A phenylalanine on a helix of the target, a bacterial RidA family protein, is the most distinctive residue of this site. The binder is an antibody Fv, its heavy and light chains each numbered sequentially. Every structure and binding effect described here is a computational prediction, not a measurement.

Target sequence: MKIFFFALSIAVGCSTPARAQSVTHIQTQSAGIATGVWVGAKGTPAVYGNTLSQAENAFTKIQTLLKEQGLGMGDIVMMRVYMAADPAMDNKLDFAGMNTAYAKFFGTPEQPNKPARSTVQVAALVAAGALLEVEVQAARSSPSVPTQ

Starting binder: VH: EVQLQESGPSLVKPSQTLSLTCSVTGDFGSDNFWSWIRKFPGNKLEYMGYIFFFDDIDYHPSLKSRISITRDTSKNQYYLQLNSVTTEDTATYYCASFDDFVWGAGTTVTVSS VL: DIVLTQSPATLSVTPGDSVSLSCRASQSRYGVVHWYQQKSHESPRLLIKYNSIRASGIPSRFSGSGSGTDFTLSINSVETEDFGMYFCQQYYNNRSTFGGGTKLEIK

Folding the sequences together gives this model.
Amino acid sequence: MKIFFFALSIAVGCSTPARAQSVTHIQTQSAGIATGVWVGAKGTPAVYGNTLSQAENAFTKIQTLLKEQGLGMGDIVMMRVYMAADPAMDNKLDFAGMNTAYAKFFGTPEQPNKPARSTVQVAALVAAGALLEVEVQAARSSPSVPTQ
Amino acid sequence: EVQLQESGPSLVKPSQTLSLTCSVTGDFGSDNFWSWIRKFPGNKLEYMGYIFFFDDIDYHPSLKSRISITRDTSKNQYYLQLNSVTTEDTATYYCASFDDFVWGAGTTVTVSS
Amino acid sequence: DIVLTQSPATLSVTPGDSVSLSCRASQSRYGVVHWYQQKSHESPRLLIKYNSIRASGIPSRFSGSGSGTDFTLSINSVETEDFGMYFCQQYYNNRSTFGGGTKLEIK
Repeated sequence: MKIFFFALSIAVGCSTPARAQSVTHIQTQSAGIATGVWVGAKGTPAVYGNTLSQAENAFTKIQTLLKEQGLGMGDIVMMRVYMAADPAMDNKLDFAGMNTAYAKFFGTPEQPNKPARSTVQVAALVAAGALLEVEVQAARSSPSVPTQ
Repeated sequence: EVQLQESGPSLVKPSQTLSLTCSVTGDFGSDNFWSWIRKFPGNKLEYMGYIFFFDDIDYHPSLKSRISITRDTSKNQYYLQLNSVTTEDTATYYCASFDDFVWGAGTTVTVSS
Repeated sequence: DIVLTQSPATLSVTPGDSVSLSCRASQSRYGVVHWYQQKSHESPRLLIKYNSIRASGIPSRFSGSGSGTDFTLSINSVETEDFGMYFCQQYYNNRSTFGGGTKLEIK
């Protein structure tokens, strides 16, 4: 489901200091919250993977959600990565593991754009075994209003 | 874009402390794991350690009794100290960030009487 | 500890030949390696990251492949500027391990 907010367009329609200008921005906000979940046969508990697998899962889910909105990973303008310490990595962030997944979706020849990104460590995520949560904001660029 | 440059002495006597500085220029401000690497004669590369924040430091087990890595963020600099050097510490020393895949130019240090 | 074994240690070729350099890891960490070229008196130059992604400015004659513990750097039609040392690297838990290198030299 898309949430649309109208930006107020400001038209400037007189001589040199007052020019007609109308900018319409459609901001589509899509947030992806993902943990690495391996789901076995129906009715079995979910099994969480390591930081790398959880990050791959999160970016894949985000990509799918953006595609349903007609957007791609290159339309992301802001990314927030929330990481918990990985017990398998001496209770430190597995930053290299997260970046290994990230490199599959960003900075490739097919998708060269990298969003602004904040990465923070948290004491824990809500789901037991969750090591990473990713939130994104994406936008579709509007063309400039043509001059008459 | 991040750039790295090592500085320090090119000659150190056995049993002394080797001290090197890595100066970081460019778009500095991202959190990086700053590494020290050395290359021995014969082209073997050895990871020596990293610093992230002052309390998140890693040292190669073979060096941890003699190595110290520190930083001064106000100067955009990171430091290597290697105590009690021998001729086997003769190498080209690099600072590097593998989060950005950047290396310094390297500095050759000879340990000799 | 992780060991990266590169083979062959030396590879002698004529310009125009196509070659493959091997890197084998003792453990599959992220299942990835990075590849560097190092010429005499220069710092290492990133060629390929994450097994198969060419770094910016690297000619298309360089390619990488592999997964798990077996990785390959391929050079299609070696040029004279390609001679030098080649290293694979595993970057895991913010620590690096390097292979012993392959020397690519003119026959």

Each trial alters the parent sequence, meaning the best design so far.

## Trial 1: light Y30R

Problem: Light Y30, in CDR-L1, lies against target L52, D94, A96 and G97, hydrogen bonding to D94 and the G97 backbone. What does Y30R do?

Solution: Predicted binding is much weaker, and the binder cannot be placed reliably. Arginine could pair with D94, but probably cannot replace the flat ring.

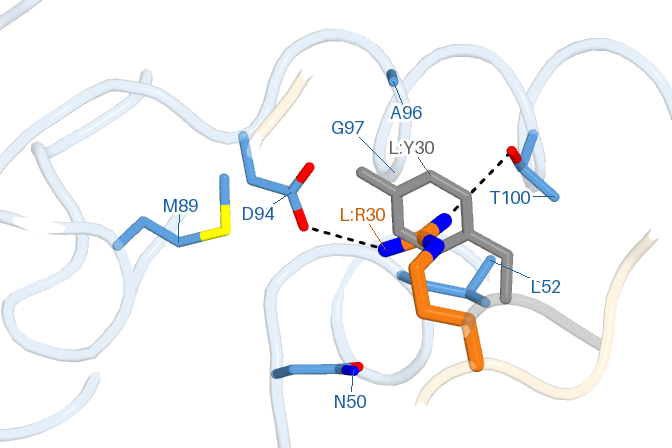
Light Y30R near target L52, D94, A96 and G97, with the old side chain gray, the new one orange and the target blue. The close-ups each come from a single predicted structure, whose polar contacts are dashed; the text goes by what most predictions agree on, which may be fewer bonds.

## Trial 2: light N93A

Problem: Light N93, in CDR-L3, rests against target M89. How does N93A fare?

Solution: Predicted binding is essentially unchanged, so the parent stays. Alanine still meets M89, suggesting that the amide is dispensable.

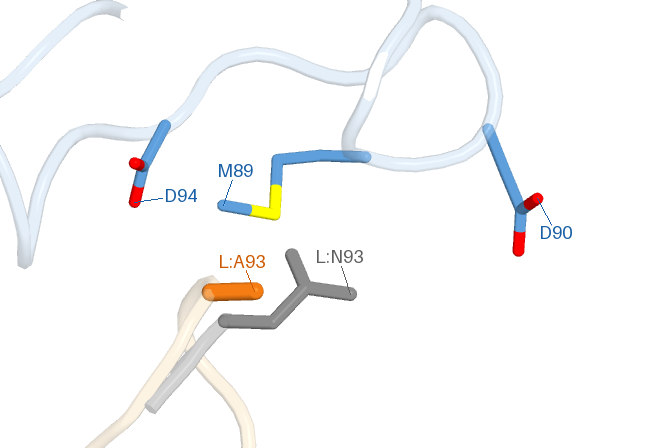
Light N93A near target M89, D90 and D94.

## Trial 3: light Y92I

Problem: Light Y92, also in CDR-L3, contacts target M89. What follows from Y92I?

Solution: The change is predicted to impair binding severely, leaving no dependable model of the complex. Branched isoleucine may fit the methionine, or support the loop, less well than a ring.

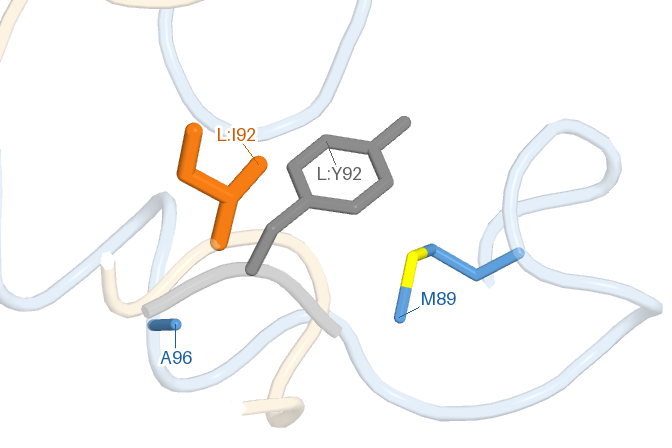
Light Y92I near target M89 and A96.

## Trial 4: light Y30D

Problem: Light Y30 covers target A96 and G97 and bonds to D94. What about Y30D?

Solution: This is expected to be a far weaker binder, with no clear placement. Aspartate puts negative charge near D94, but arginine's similar result points to the missing ring as the shared cause.

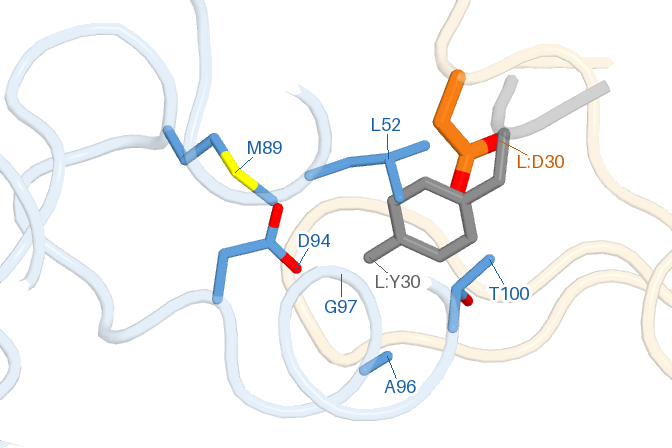
Light Y30D near target L52, D94, A96 and G97.

## Trial 5: heavy D56E, light I53Q

Problem: Heavy D56, in CDR-H2, forms a salt bridge with target K92. Light I53, in CDR-L2, grazes target A103, T108 and P109. What does heavy D56E/light I53Q do?

Solution: Predicted binding is improved, and both changes enter the parent sequence. Heavy E56 touches K92 without the salt bridge, while light Q53 hydrogen bonds to the A103 backbone, as isoleucine's side chain cannot. Heavy D99 also reaches target F95, and light Y50 leaves target N99. The new bond may help, but neither change is tested alone.

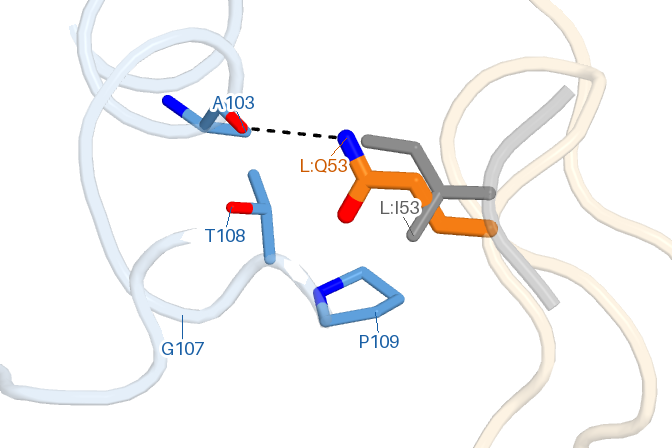
Light I53Q near target A103, G107, T108 and P109.

## Trial 6: heavy D99G

Problem: Heavy D99, in CDR-H3, now touches target F95. What is the effect of D99G?

Solution: Predicted binding is reduced. Glycine makes no lasting contact with the target and may also loosen the loop.

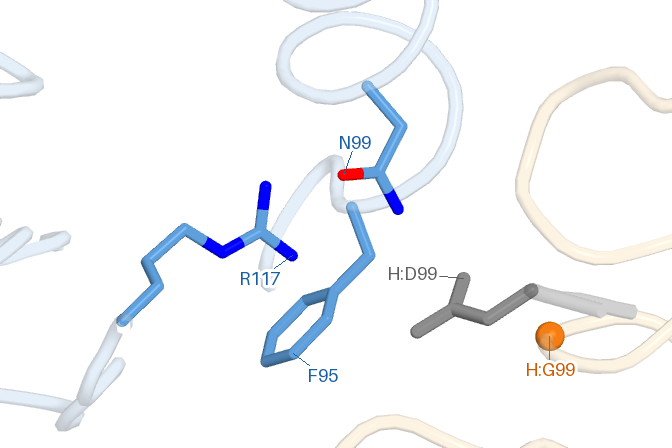
Heavy D99G near target F95, N99 and R117.

## Trial 7: light Y30Q

Problem: Light Y30 hydrogen bonds to target D94 and G97. How does Y30Q compare?

Solution: The change is predicted to be strongly deleterious, and the binder's position becomes uncertain. Positive, negative and neutral polar replacements all fare badly, suggesting that tyrosine's shape matters.

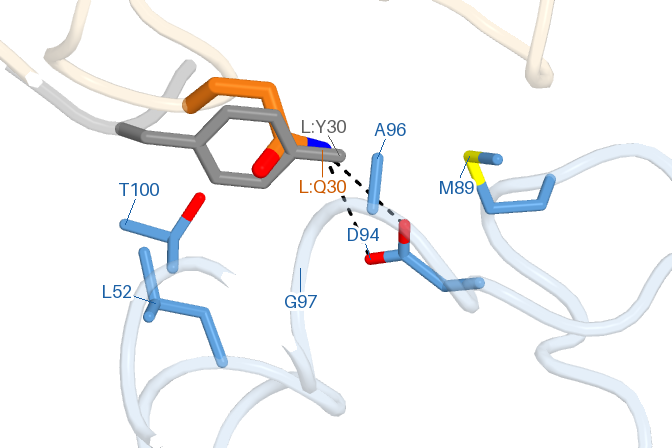
Light Y30Q near target L52, D94, A96 and G97.

## Trial 8: heavy D99H

Problem: Heavy D99 sits against target F95. What happens with D99H?

Solution: Predicted binding is far weaker, with no trustworthy placement. Histidine may crowd the site. Like glycine, it also removes a negative charge near target R117.

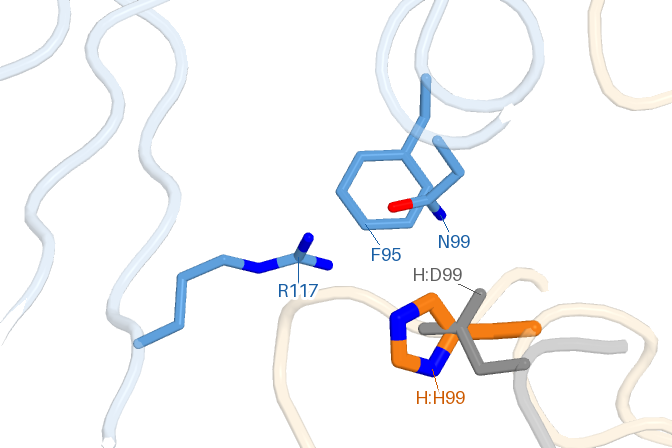
Heavy D99H near target F95, N99 and R117.

## Trial 9: heavy F52L, light N93K

Problem: Heavy F52, in CDR-H2, contacts target F95, and light N93 contacts target M89. What does heavy F52L/light N93K do?

Solution: The pair is predicted to be beneficial and is carried forward. Light K93 keeps M89 and forms a salt bridge with target D90, while light R29 gains one with target D94. Heavy L52 has no steady contact, and heavy D99 leaves F95. Charge pairing on this acidic loop is a plausible reason, though the changes cannot be credited separately.

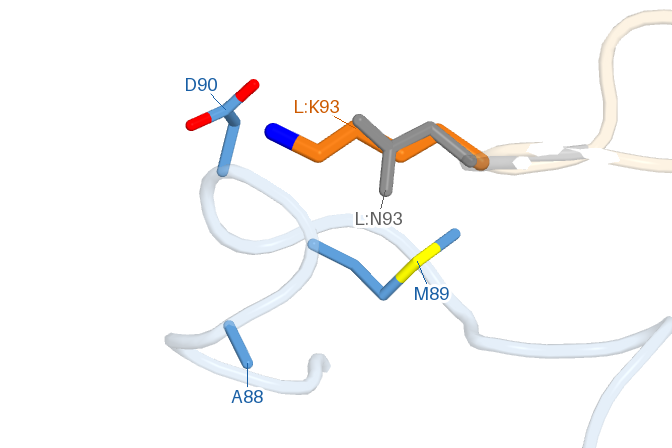
Light N93K near target A88, M89 and D90.

## Trial 10: heavy D58G, light R29L

Problem: Heavy D58, in CDR-H2, forms a salt bridge with target K92. Light R29, in CDR-L1, forms one with target D94 and touches M89. How does heavy D58G/light R29L fare?

Solution: The pair is predicted to be neutral, and the parent stands. Heavy G58 loses contact, and light L29 only brushes target L52 and M89. Both bridges appear expendable, perhaps because water competes for these charges.

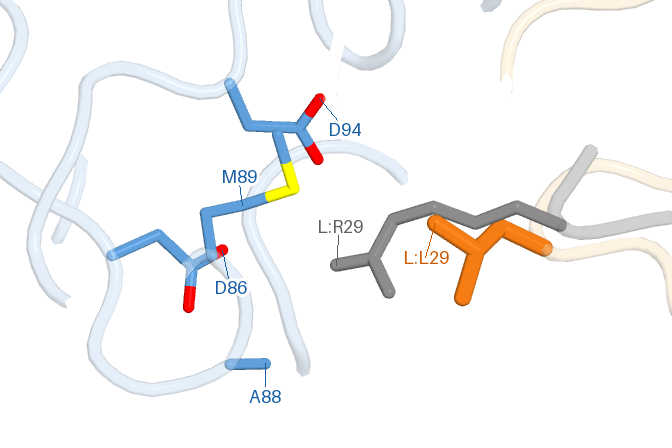
Light R29L near target D86, A88, M89 and D94.

## Trial 11: light R29L, light K49R

Problem: Light R29 meets target M89 and D94. Light K49, in the framework, lies near the like charge of target K114. What follows from light R29L/K49R?

Solution: Predicted binding is about the same, and neither change is kept. Light L29 makes no stable contact. Light R49 hydrogen bonds to the backbone of target F106 and G107 but still faces K114, and heavy D31 gains a bond to the target T119 backbone. Gains and losses may cancel.

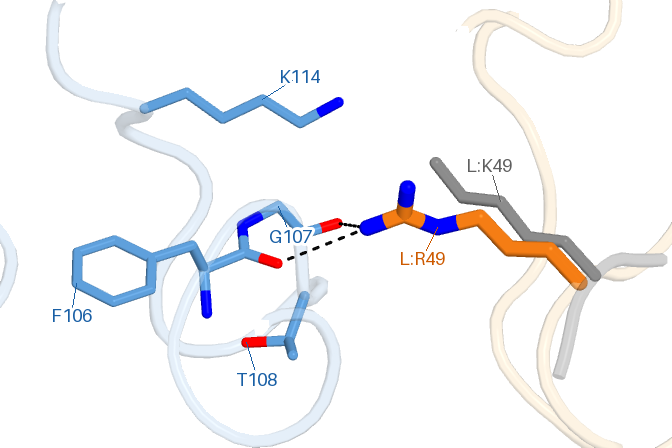
Light K49R near target F106, G107, T108 and K114.

## Trial 12: heavy D31H, heavy E56K

Problem: Heavy D31, in CDR-H1, touches target F95, hydrogen bonds to T119 and forms a salt bridge with R117. Heavy E56 touches target K92. What does heavy D31H/E56K do?

Solution: This is expected to be a much weaker binder. Heavy H31 loses its hold, heavy K56 merely skims target Q121, and light R29 parts from target D94. Removing acids that face basic residues probably hurts, though either change could be responsible.

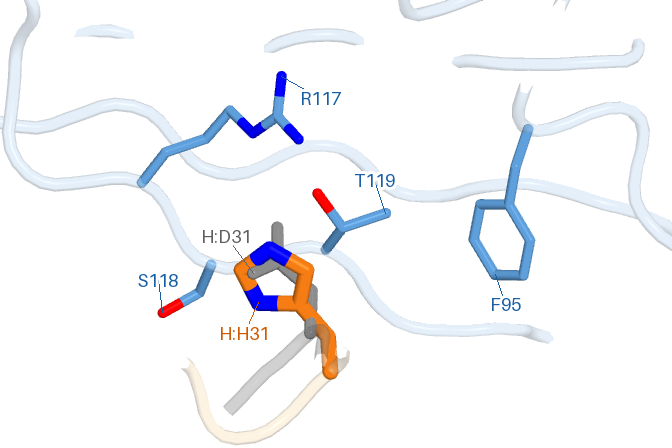
Heavy D31H near target F95, R117, S118 and T119.

## Trial 13: heavy F54N

Problem: Heavy F54, in CDR-H2, has no consistent contact with the target. What is the effect of F54N?

Solution: Predicted binding is stronger, and the change joins the parent sequence. Heavy N54 hydrogen bonds to target Q121. Heavy L52 now reaches target L93 and heavy F53 reaches target V120, while light R29 leaves target M89. The small amide probably suits its glutamine partner and lets the loop settle closer.

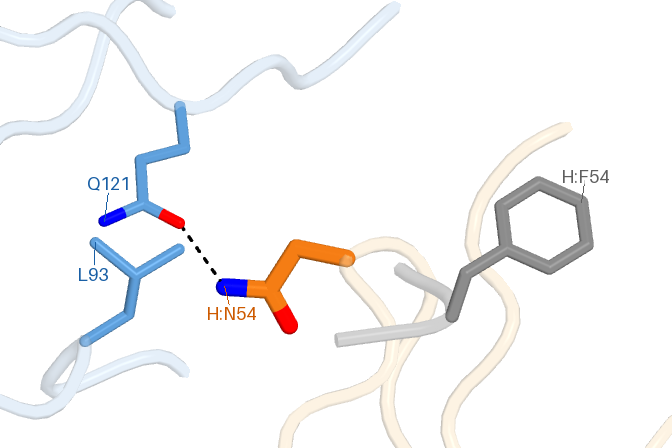
Heavy F54N near target L93 and Q121, with the old binder laid onto the new pose.

## Trial 14: heavy I57Y

Problem: Heavy I57, in CDR-H2, makes only glancing contact with target K92. How does I57Y fare?

Solution: Predicted binding is little changed, so the parent is retained. Heavy Y57 hydrogen bonds to K92 through its own backbone, which needs no particular side chain, so the ring probably adds little.

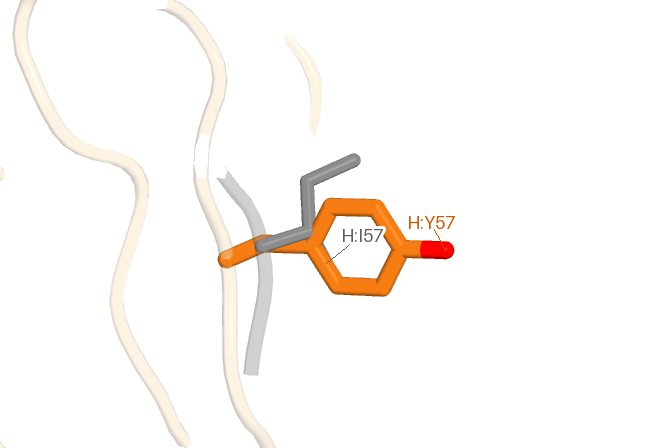
Heavy I57Y, with no target residue close enough to be drawn.

## The resulting design

The best design comes from trial 13 and carries heavy F52L/F54N/D56E and light I53Q/N93K. Its predicted binding is much stronger than the starting binder's, with moderate confidence in the modelled interface.

Final binder: VH: EVQLQESGPSLVKPSQTLSLTCSVTGDFGSDNFWSWIRKFPGNKLEYMGYILFNDEIDYHPSLKSRISITRDTSKNQYYLQLNSVTTEDTATYYCASFDDFVWGAGTTVTVSS VL: DIVLTQSPATLSVTPGDSVSLSCRASQSRYGVVHWYQQKSHESPRLLIKYNSQRASGIPSRFSGSGSGTDFTLSINSVETEDFGMYFCQQYYKNRSTFGGGTKLEIK

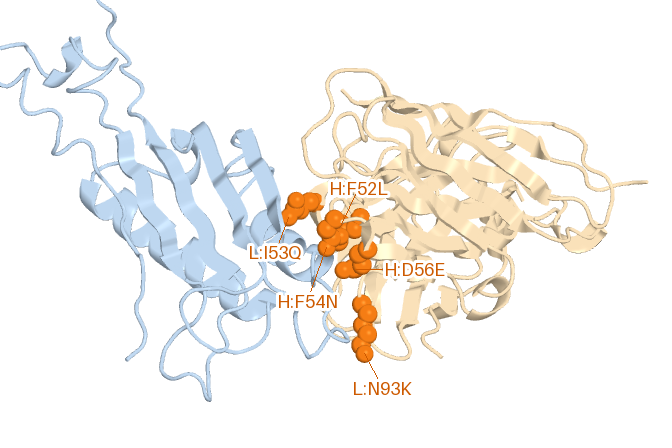
The whole final complex, with the target pale blue, the binder pale orange and side chains that differ from the start as orange spheres.

## What this target wants

The predictions favor hydrophobic side chains around target F95 and L93, supplied by heavy F33, L52 and F53. They also favor tyrosine at light 30, lying over target A96 and G97 and bonding to D94. Light Y91 and Y50 cover the same helix, though neither is varied. Light 92 prefers tyrosine to isoleucine, despite showing no direct contact in the final model.

Around this core, the favored design has polar partners: heavy N54 for target Q121, light Q53 for the target A103 backbone, and acids at heavy 31 and 56 facing target R117 and K92. Light 29 and 93 and heavy 57 and 58 appear more tolerant, and salt bridges there are not consistently rewarded. Light K93's bridge is absent from the final model.

The predictions argue against polar or charged replacements for light Y30, glycine or histidine in place of heavy D99, and replacing the acids at heavy 31 and 56 together with histidine and lysine.